The starting design was a 92-residue minibinder that lay with two helices against its target, an ABM domain-containing protein from a marine metagenome. All structures and binding effects described here are predictions from computer-built interfaces, not measurements.

Target sequence: MSVMVTVEFPLQPGKRDEFIGLLREALKDTRAYDGNESVDTLVEHGDTSVLLIEKWQTAEHHKAYHQWRIDTGLGELIGPFVSGAPIVRYFDSNIA

Starting design: NKEKEKRKIMRGIVLLAIFALQSKYRIIFNKLDRRMRRAIRRVRRSSSLSSSRKRRIIRRIERRFARKRQRLLRPFRRVKRVLMRMYRALED

The two are predicted to dock like this:
């Protein structure tokens, strides 16, 4: 049963287009990572945040992916674009 | 002007090199993770081991693979540090 993961990036003003360009490149690896099923990118009206909606085969697959992102330091590239820590939430997709 | 455009192009090339390095390590780490999961599955399938012995062996397998990952990360971090320095030096 798939798990849904949301990742919200609060943005610094004026940074949307550059950040989306960075994400487009980074998400190639996300989509290729073992257990990823999909990633959709949403931009909040007013350009105040970007929301990723991700589908993963299991929570363990996402945990391994997340550890890989920590180990390889994506945060160094995205830091200038965000105004705070990304917010990660896990959801079951089979309830309604 | 032309010099500003050249710096922008060079910065983009360095960024792509950073992502290519990350992609290489994704492939390596996915292979290691699959090998670890297979080893753990063999332990879980054992009919001759108690649950407590299975947990102990699995923790040993996990620690072994964690050490392998950390060893591989050393050269990655060295190369990435150089690339990040180049990337930041090409900022306007």
């Amino acid at each position: 049963m798939s798990v849904m993961v949301t990742v919200e990036f609060p943005l610094q003003p004026g940074k949307r287009d550059e950040f989306i360009g960075l994400l487009r490149e980074a998400l190639k690896d996300t989509r290729a990572y073992d257990g990823n099923e999909s990633v959709d990118t949403l931009v909040e009206h007013g350009d105040t945040s970007v929301l990723l909606i991700e589908k993963w085969q299991t929570a363990e697959h996402h945990k391994a992916y997340h550890q890989w992102r920590i180990d390889t330091g994506l945060g160094e590239l995205i830091g200038p674009f965000v105004s705070g820590a990304p917010i990660v939430r896990y959801f079951d997709s089979n309830i309604a | 002007n032309k010099e500003k455009e050249k710096r922008k192009i060079m910065r983009g090339i360095v960024l792509l090199a950073i992502f290519a390095l990350q992609s290489k390590y994704r492939i390596i780490f996915n292979k290691l993770d699959r090998r670890m999961r297979r080893a753990i599955r063999r332990v879980r399938r054992s009919s001759s081991l108690s649950s407590s012995r299975k947990r102990r062996i699995i923790r040993r397998i996990e620690r072994r693979f964690a050490r392998k990952r950390q060893r591989l990360l050393r050269p990655f971090r060295r190369v990435k540090r150089v690339l990040m320095r180049m990337y930041r030096a090409l900022e306007d």

The binder's first helix ran from target Leu22 and Leu77, past Asp29 and Trp68, to the loop bearing Tyr33 and Asp34. Its second helix covered the target's stretch from Asp71 to Leu77. Each step made one replacement in the template, the best design up to that point, and was compared with it.

Replacing binder Asp33 with Val was predicted to impair binding, and the template stayed unchanged. The aspartate had only grazed target Tyr33 and Ala64, and valine made no lasting contact. Nearby, binder Asn30 stopped packing on target Asp34, so the cost may have been indirect.

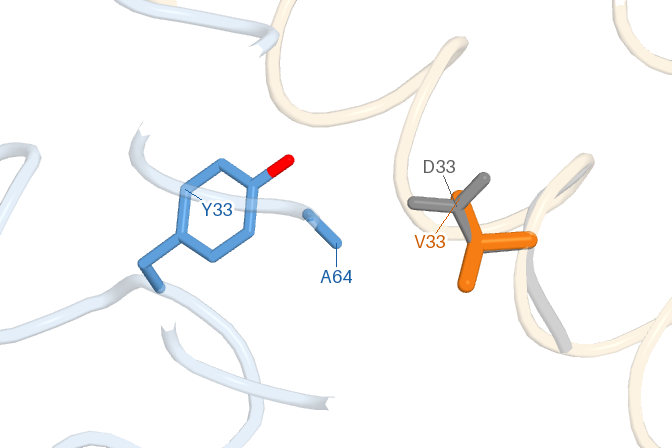
Asp33 to Val near target Tyr33 and Ala64, with the old side chain gray, the new one orange and target residues blue, as in all close-ups. In every panel, a dashed line is a polar contact in that particular model; the discussion ignores those that don't recur across predictions.

With binder Leu16 changed to Gln, predicted affinity rose, and this design became the template. Leucine had rested against target Glu25, whereas glutamine hydrogen-bonded to it. An amide probably suited that carboxylate better than a hydrocarbon did.

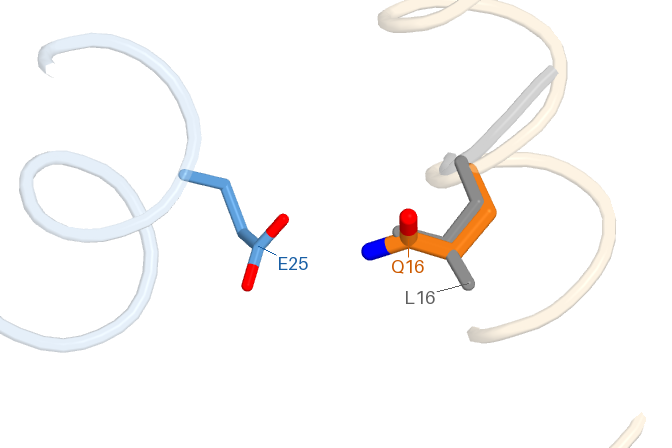
Leu16 to Gln beside target Glu25.

Changing binder Gln16 to Tyr was predicted to weaken binding greatly. In place of the complex with its hydrogen bond to target Glu25, no reliable arrangement emerged. The rigid ring may have been too bulky where leucine and glutamine had fitted. Gln16 was kept.

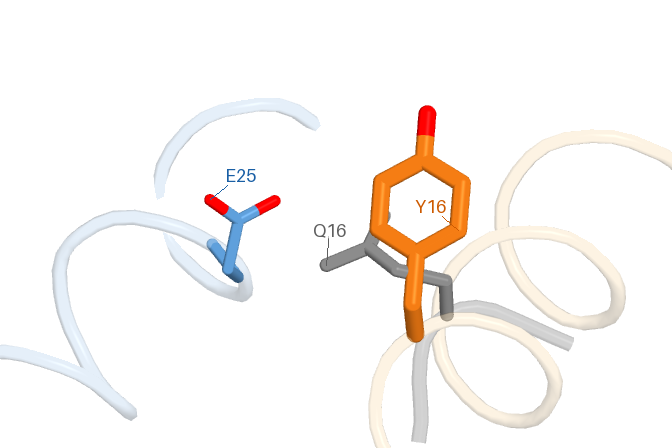
Gln16 to Tyr beside target Glu25.

Binder Leu73 to Phe, in the second helix, left computed binding about level. Both side chains packed against target Asp71, although binder Lys80 lost its hydrogen bonds to the backbone of target Thr72 and Gly73. The larger ring offered no net benefit, and leucine stayed.

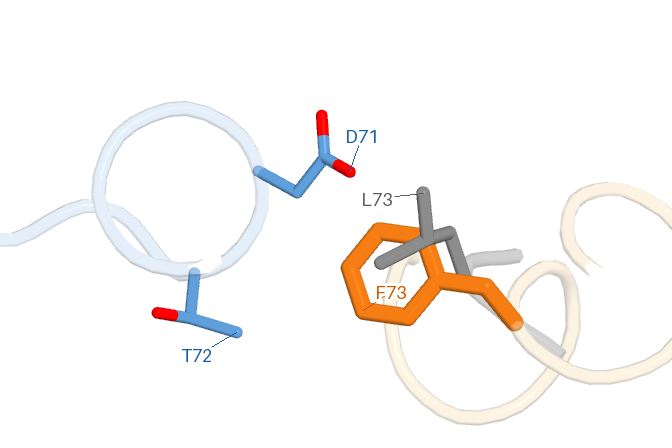
Leu73 to Phe with target Asp71 and Thr72.

Exchanging binder Arg88 for Lys was expected to have little effect on affinity. Either positive side chain formed a salt bridge with target Glu76, so the two appeared interchangeable. The template retained arginine.

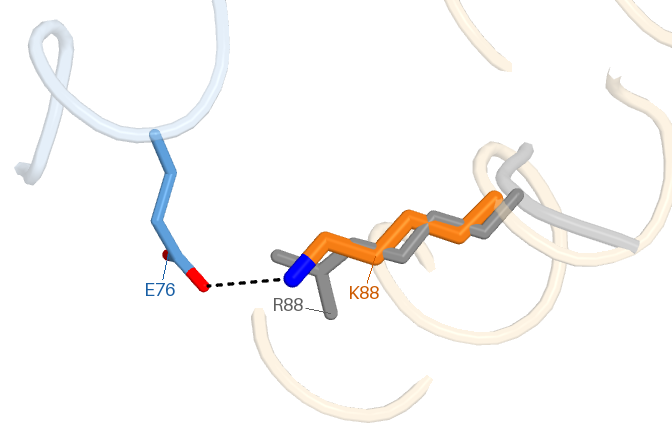
Arg88 to Lys beside target Glu76.

When binder Leu15 became Phe, predicted affinity hardly moved. Leucine had touched target Leu22 and Leu77; the ring kept Leu22 but met Glu25 instead of Leu77, which also lost contact with binder Ile18. The packing seemed rearranged without being improved, and the replacement was not adopted.

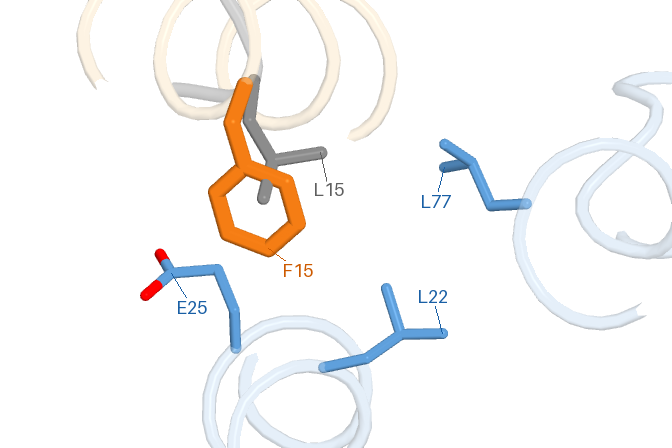
Leu15 to Phe with target Leu22, Glu25 and Leu77.

Shortening binder Arg37 to Ala made no appreciable difference to computed binding, and the template stood. A salt bridge with target Asp34 disappeared with nothing in its place. It was perhaps dispensable because binder Arg34 paired with the same aspartate.

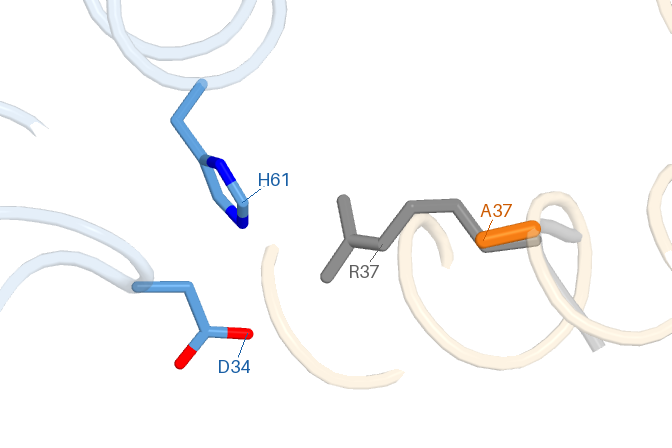
Arg37 to Ala with target Asp34 and His61.

Binder Ile18 to Ala was predicted to leave binding much as it was. Isoleucine had leaned on target Leu77, while alanine met Leu74. Binder Phe19 and Gln22 also gained contact with Leu74, possibly offsetting losses at target Leu22, Leu77 and Asp34. Isoleucine remained in the template.

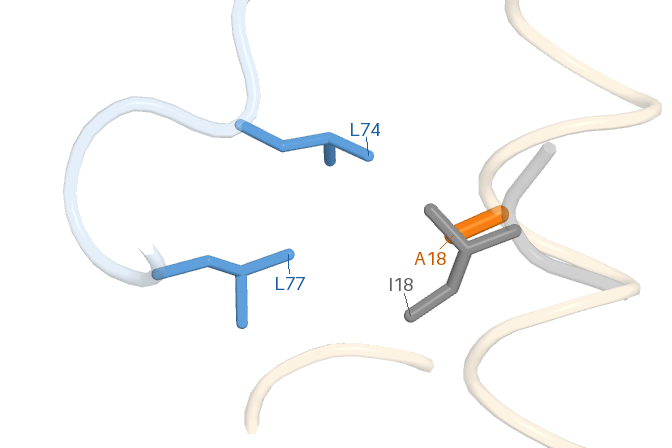
Ile18 to Ala with target Leu74 and Leu77.

On replacement of binder Arg26 with Tyr, predicted affinity fell steeply. Arginine had lain against target Asp29, Ala32, Tyr33 and Trp68 and formed a salt bridge with Asp29; with tyrosine, the binder could not be placed with confidence. The site probably needed both the long, flexible chain and its positive tip. Arg26 was retained.

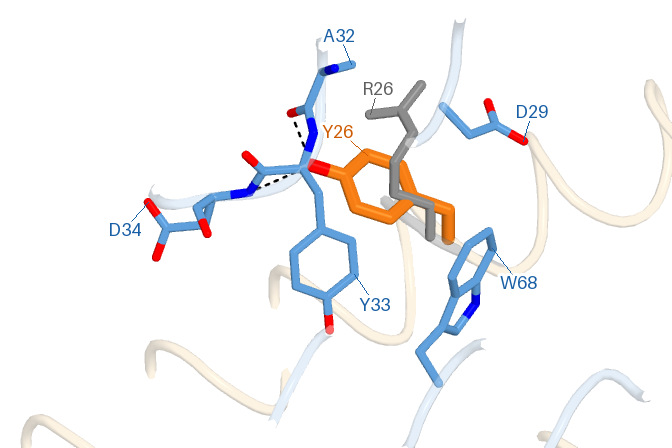
Arg26 to Tyr among target Asp29, Ala32, Tyr33, Asp34 and Trp68.

Binder Arg34 to Tyr was expected to reduce affinity and was discarded. The salt bridge with target Asp34 was lost, and the neutral ring found no stable partner. Of the two arginines facing that aspartate, this one appeared to matter more, although they had been exchanged for different residues.

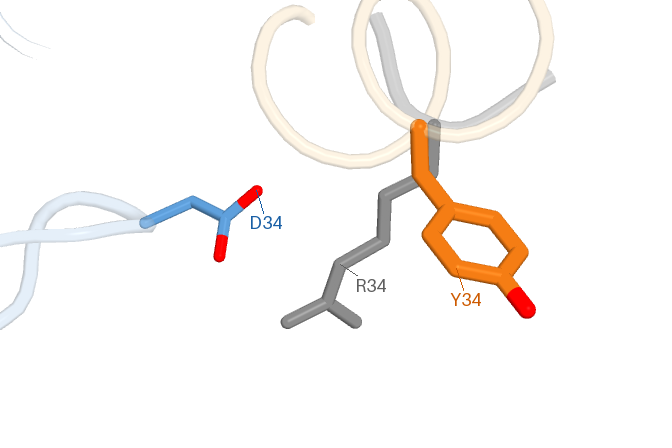
Arg34 to Tyr beside target Asp34.

Changing binder Asn30 to Ser sent computed binding down. In the template, asparagine packed against target Tyr33 and Asp34 and hydrogen-bonded to Tyr33 and the Asp34 backbone. Serine only brushed those residues, apparently too short to take over the bonds, and was rejected.

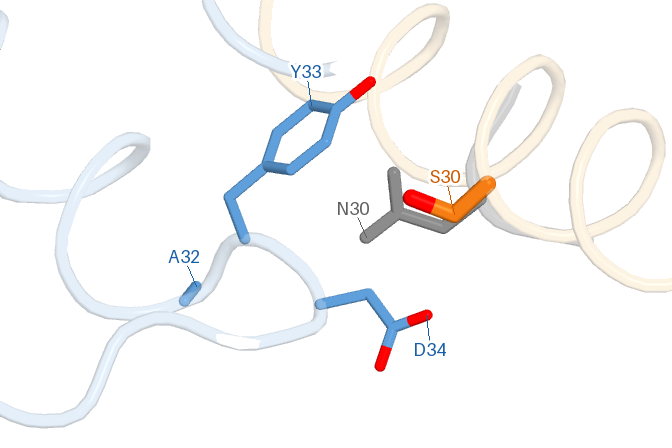
Asn30 to Ser with target Ala32, Tyr33 and Asp34.

Replacing binder Lys80 with Phe was predicted to strengthen binding. Lysine had hydrogen-bonded to the backbone of target Thr72 and Gly73 and formed a salt bridge with Glu76; phenylalanine instead packed on Gly73 and Glu76. Because glycine has no side chain, it may have offered a flat seat for the ring, worth more than polar bonds that compete with water. Binder Leu15 and Phe19 lost contact with target Leu77. The new template carried both Gln16 and Phe80.

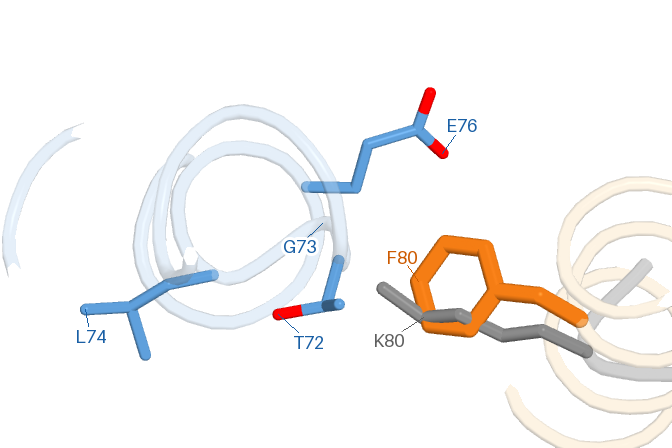
Lys80 to Phe with target Thr72, Gly73, Leu74 and Glu76.

Binder Phe29 to Glu was predicted to impair binding severely, so phenylalanine stayed. Its ring had packed on target Trp68, whereas glutamate scarcely reached Tyr33. Binder Tyr25 gained contacts with target Trp68 and Thr72, but these did not compensate. Losing the aromatic pairing and adding negative charge near an acidic surface may both have contributed.

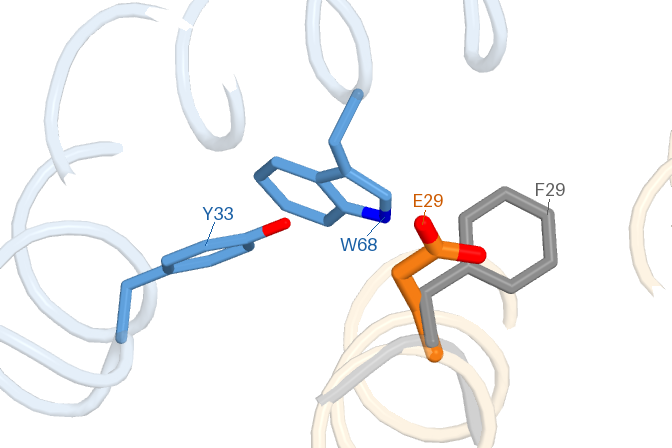
Phe29 to Glu with target Tyr33 and Trp68.

With binder Asn30 changed to Lys, predicted affinity fell. Despite its charge, lysine held no contact with the target's Tyr33 and Asp34 loop, and binder Arg34 lost its salt bridge to Asp34. A distant new bridge between binder Arg11 and target Glu18 did not make up the difference, and the template was unchanged.

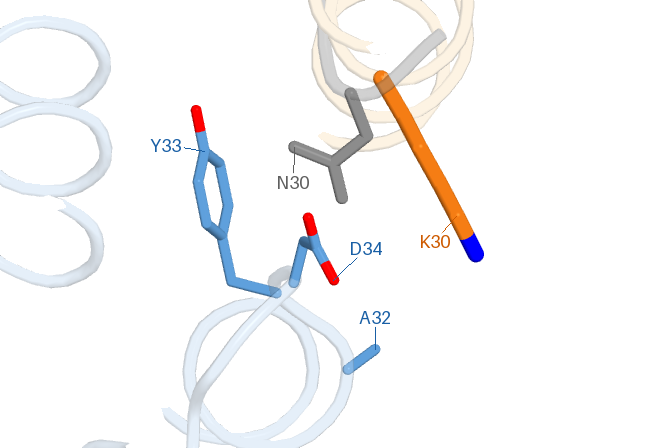
Asn30 to Lys with target Ala32, Tyr33 and Asp34.

Binder Asn30 to Asp was expected to reduce affinity and was not kept. Aspartate resembles asparagine in shape, but its side chain cannot donate hydrogen bonds, and it put a negative charge close to target Asp34. Taken with serine and lysine, this suggested that the loop favored a neutral amide of asparagine's length.

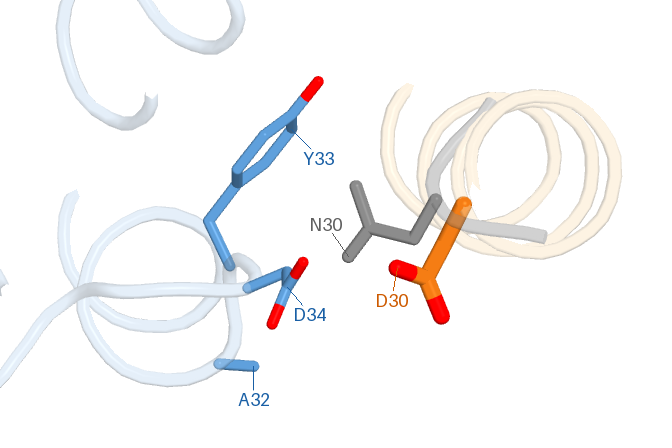
Asn30 to Asp with target Ala32, Tyr33 and Asp34.

Exchanging binder Phe80 for Arg was predicted to weaken binding. Arginine restored the earlier lysine's hydrogen bonds to the backbone of target Thr72 and Gly73 and its salt bridge with Glu76, and it also packed on Thr72 and Gly73. Binder Leu15 and Phe19 regained target Leu77 as well. The richer contacts did not explain the decline, though it was consistent with a preference for a ring over a charge. Phe80 stayed.

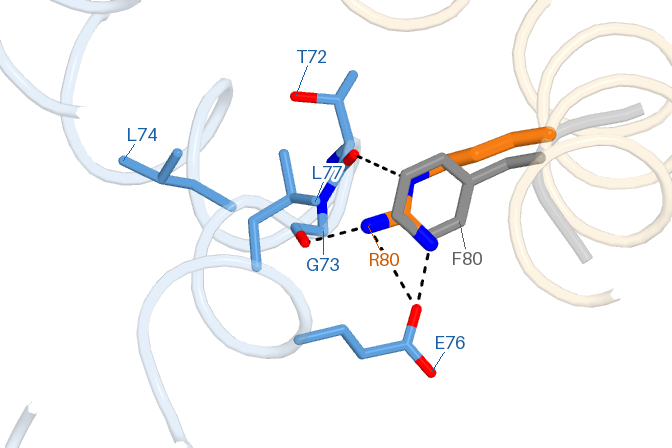
Phe80 to Arg with target Thr72, Gly73, Leu74, Glu76 and Leu77.

When binder Phe80 was reduced to Gly, computed binding went down, and the template was kept. Packing on target Gly73 and Glu76 vanished, and a new salt bridge between binder Arg77 and target Asp71 did not offset it. Glycine may also have loosened the helix. The advantage of phenylalanine thus seemed to involve the ring itself, beyond the removal of a charge.

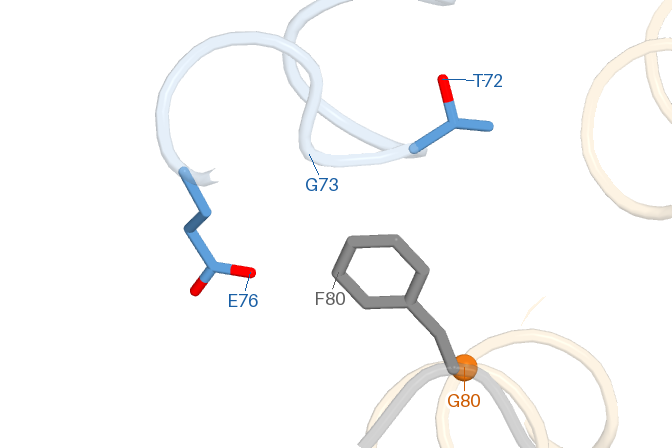
Phe80 to Gly with target Thr72, Gly73 and Glu76.

Binder Gln22 to Trp brought a large fall in predicted affinity and was rejected. Glutamine had packed on target Trp68 and hydrogen-bonded to the Thr72 backbone, whereas tryptophan lay against Leu74 and Leu77. Binder Ile18, Phe19 and Ser23 lost their respective contacts with target Leu77, Ala26 and Asp29, suggesting that the bulky ring had displaced the first helix.

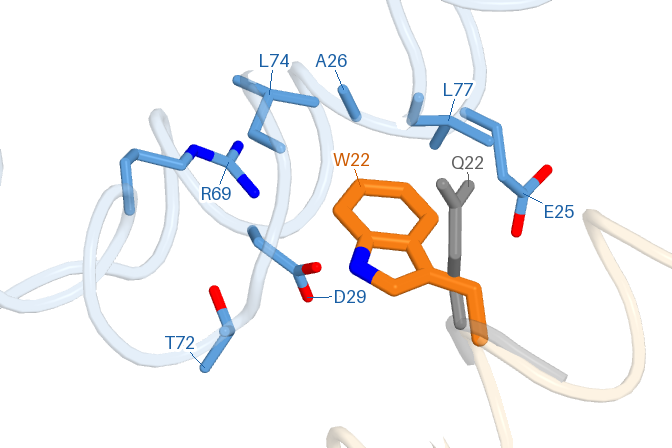
Gln22 to Trp, with the old binder overlaid on the new pose, among target Glu25, Ala26, Asp29, Arg69, Thr72, Leu74 and Leu77.

The best design carried two replacements, Leu16 to Gln and Lys80 to Phe. It was predicted to bind far better than the starting design, with a confidently modelled interface, although the hydrogen bond from binder Gln16 to target Glu25 was not among its steady contacts.

Final design: NKEKEKRKIMRGIVLQAIFALQSKYRIIFNKLDRRMRRAIRRVRRSSSLSSSRKRRIIRRIERRFARKRQRLLRPFRRVFRVLMRMYRALED

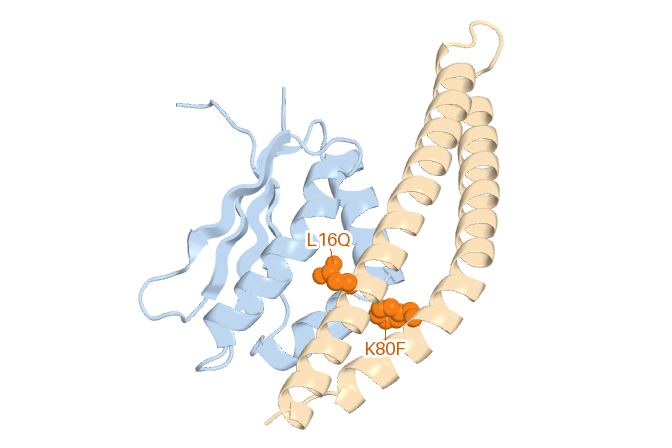
The final complex, with the target pale blue, the binder pale orange and side chains that differ from the start as orange spheres.

Overall, the predictions favored a binder that met the target's acidic residues with well-placed polar side chains and covered Trp68 and Gly73 with aromatic rings. In the binder's first helix, that meant Arg26 at target Asp29, Phe29 on target Trp68, and Asn30 and Arg34 at the target's Tyr33 and Asp34 loop, with slender glutamines at positions 16 and 22. In the second helix, it meant Phe80 over target Gly73 and Glu76. Binder Phe19, Ser23, Phe76, Met84 and Tyr87 also lined the interface but were not varied, while positions 15, 18, 37, 73 and 88 tolerated the one replacement each received. The predictions disfavored large aromatics at binder positions 16, 22, 26 and 34, acids at 29 and 30, serine or lysine at 30, valine at 33, and a positive charge or glycine at 80.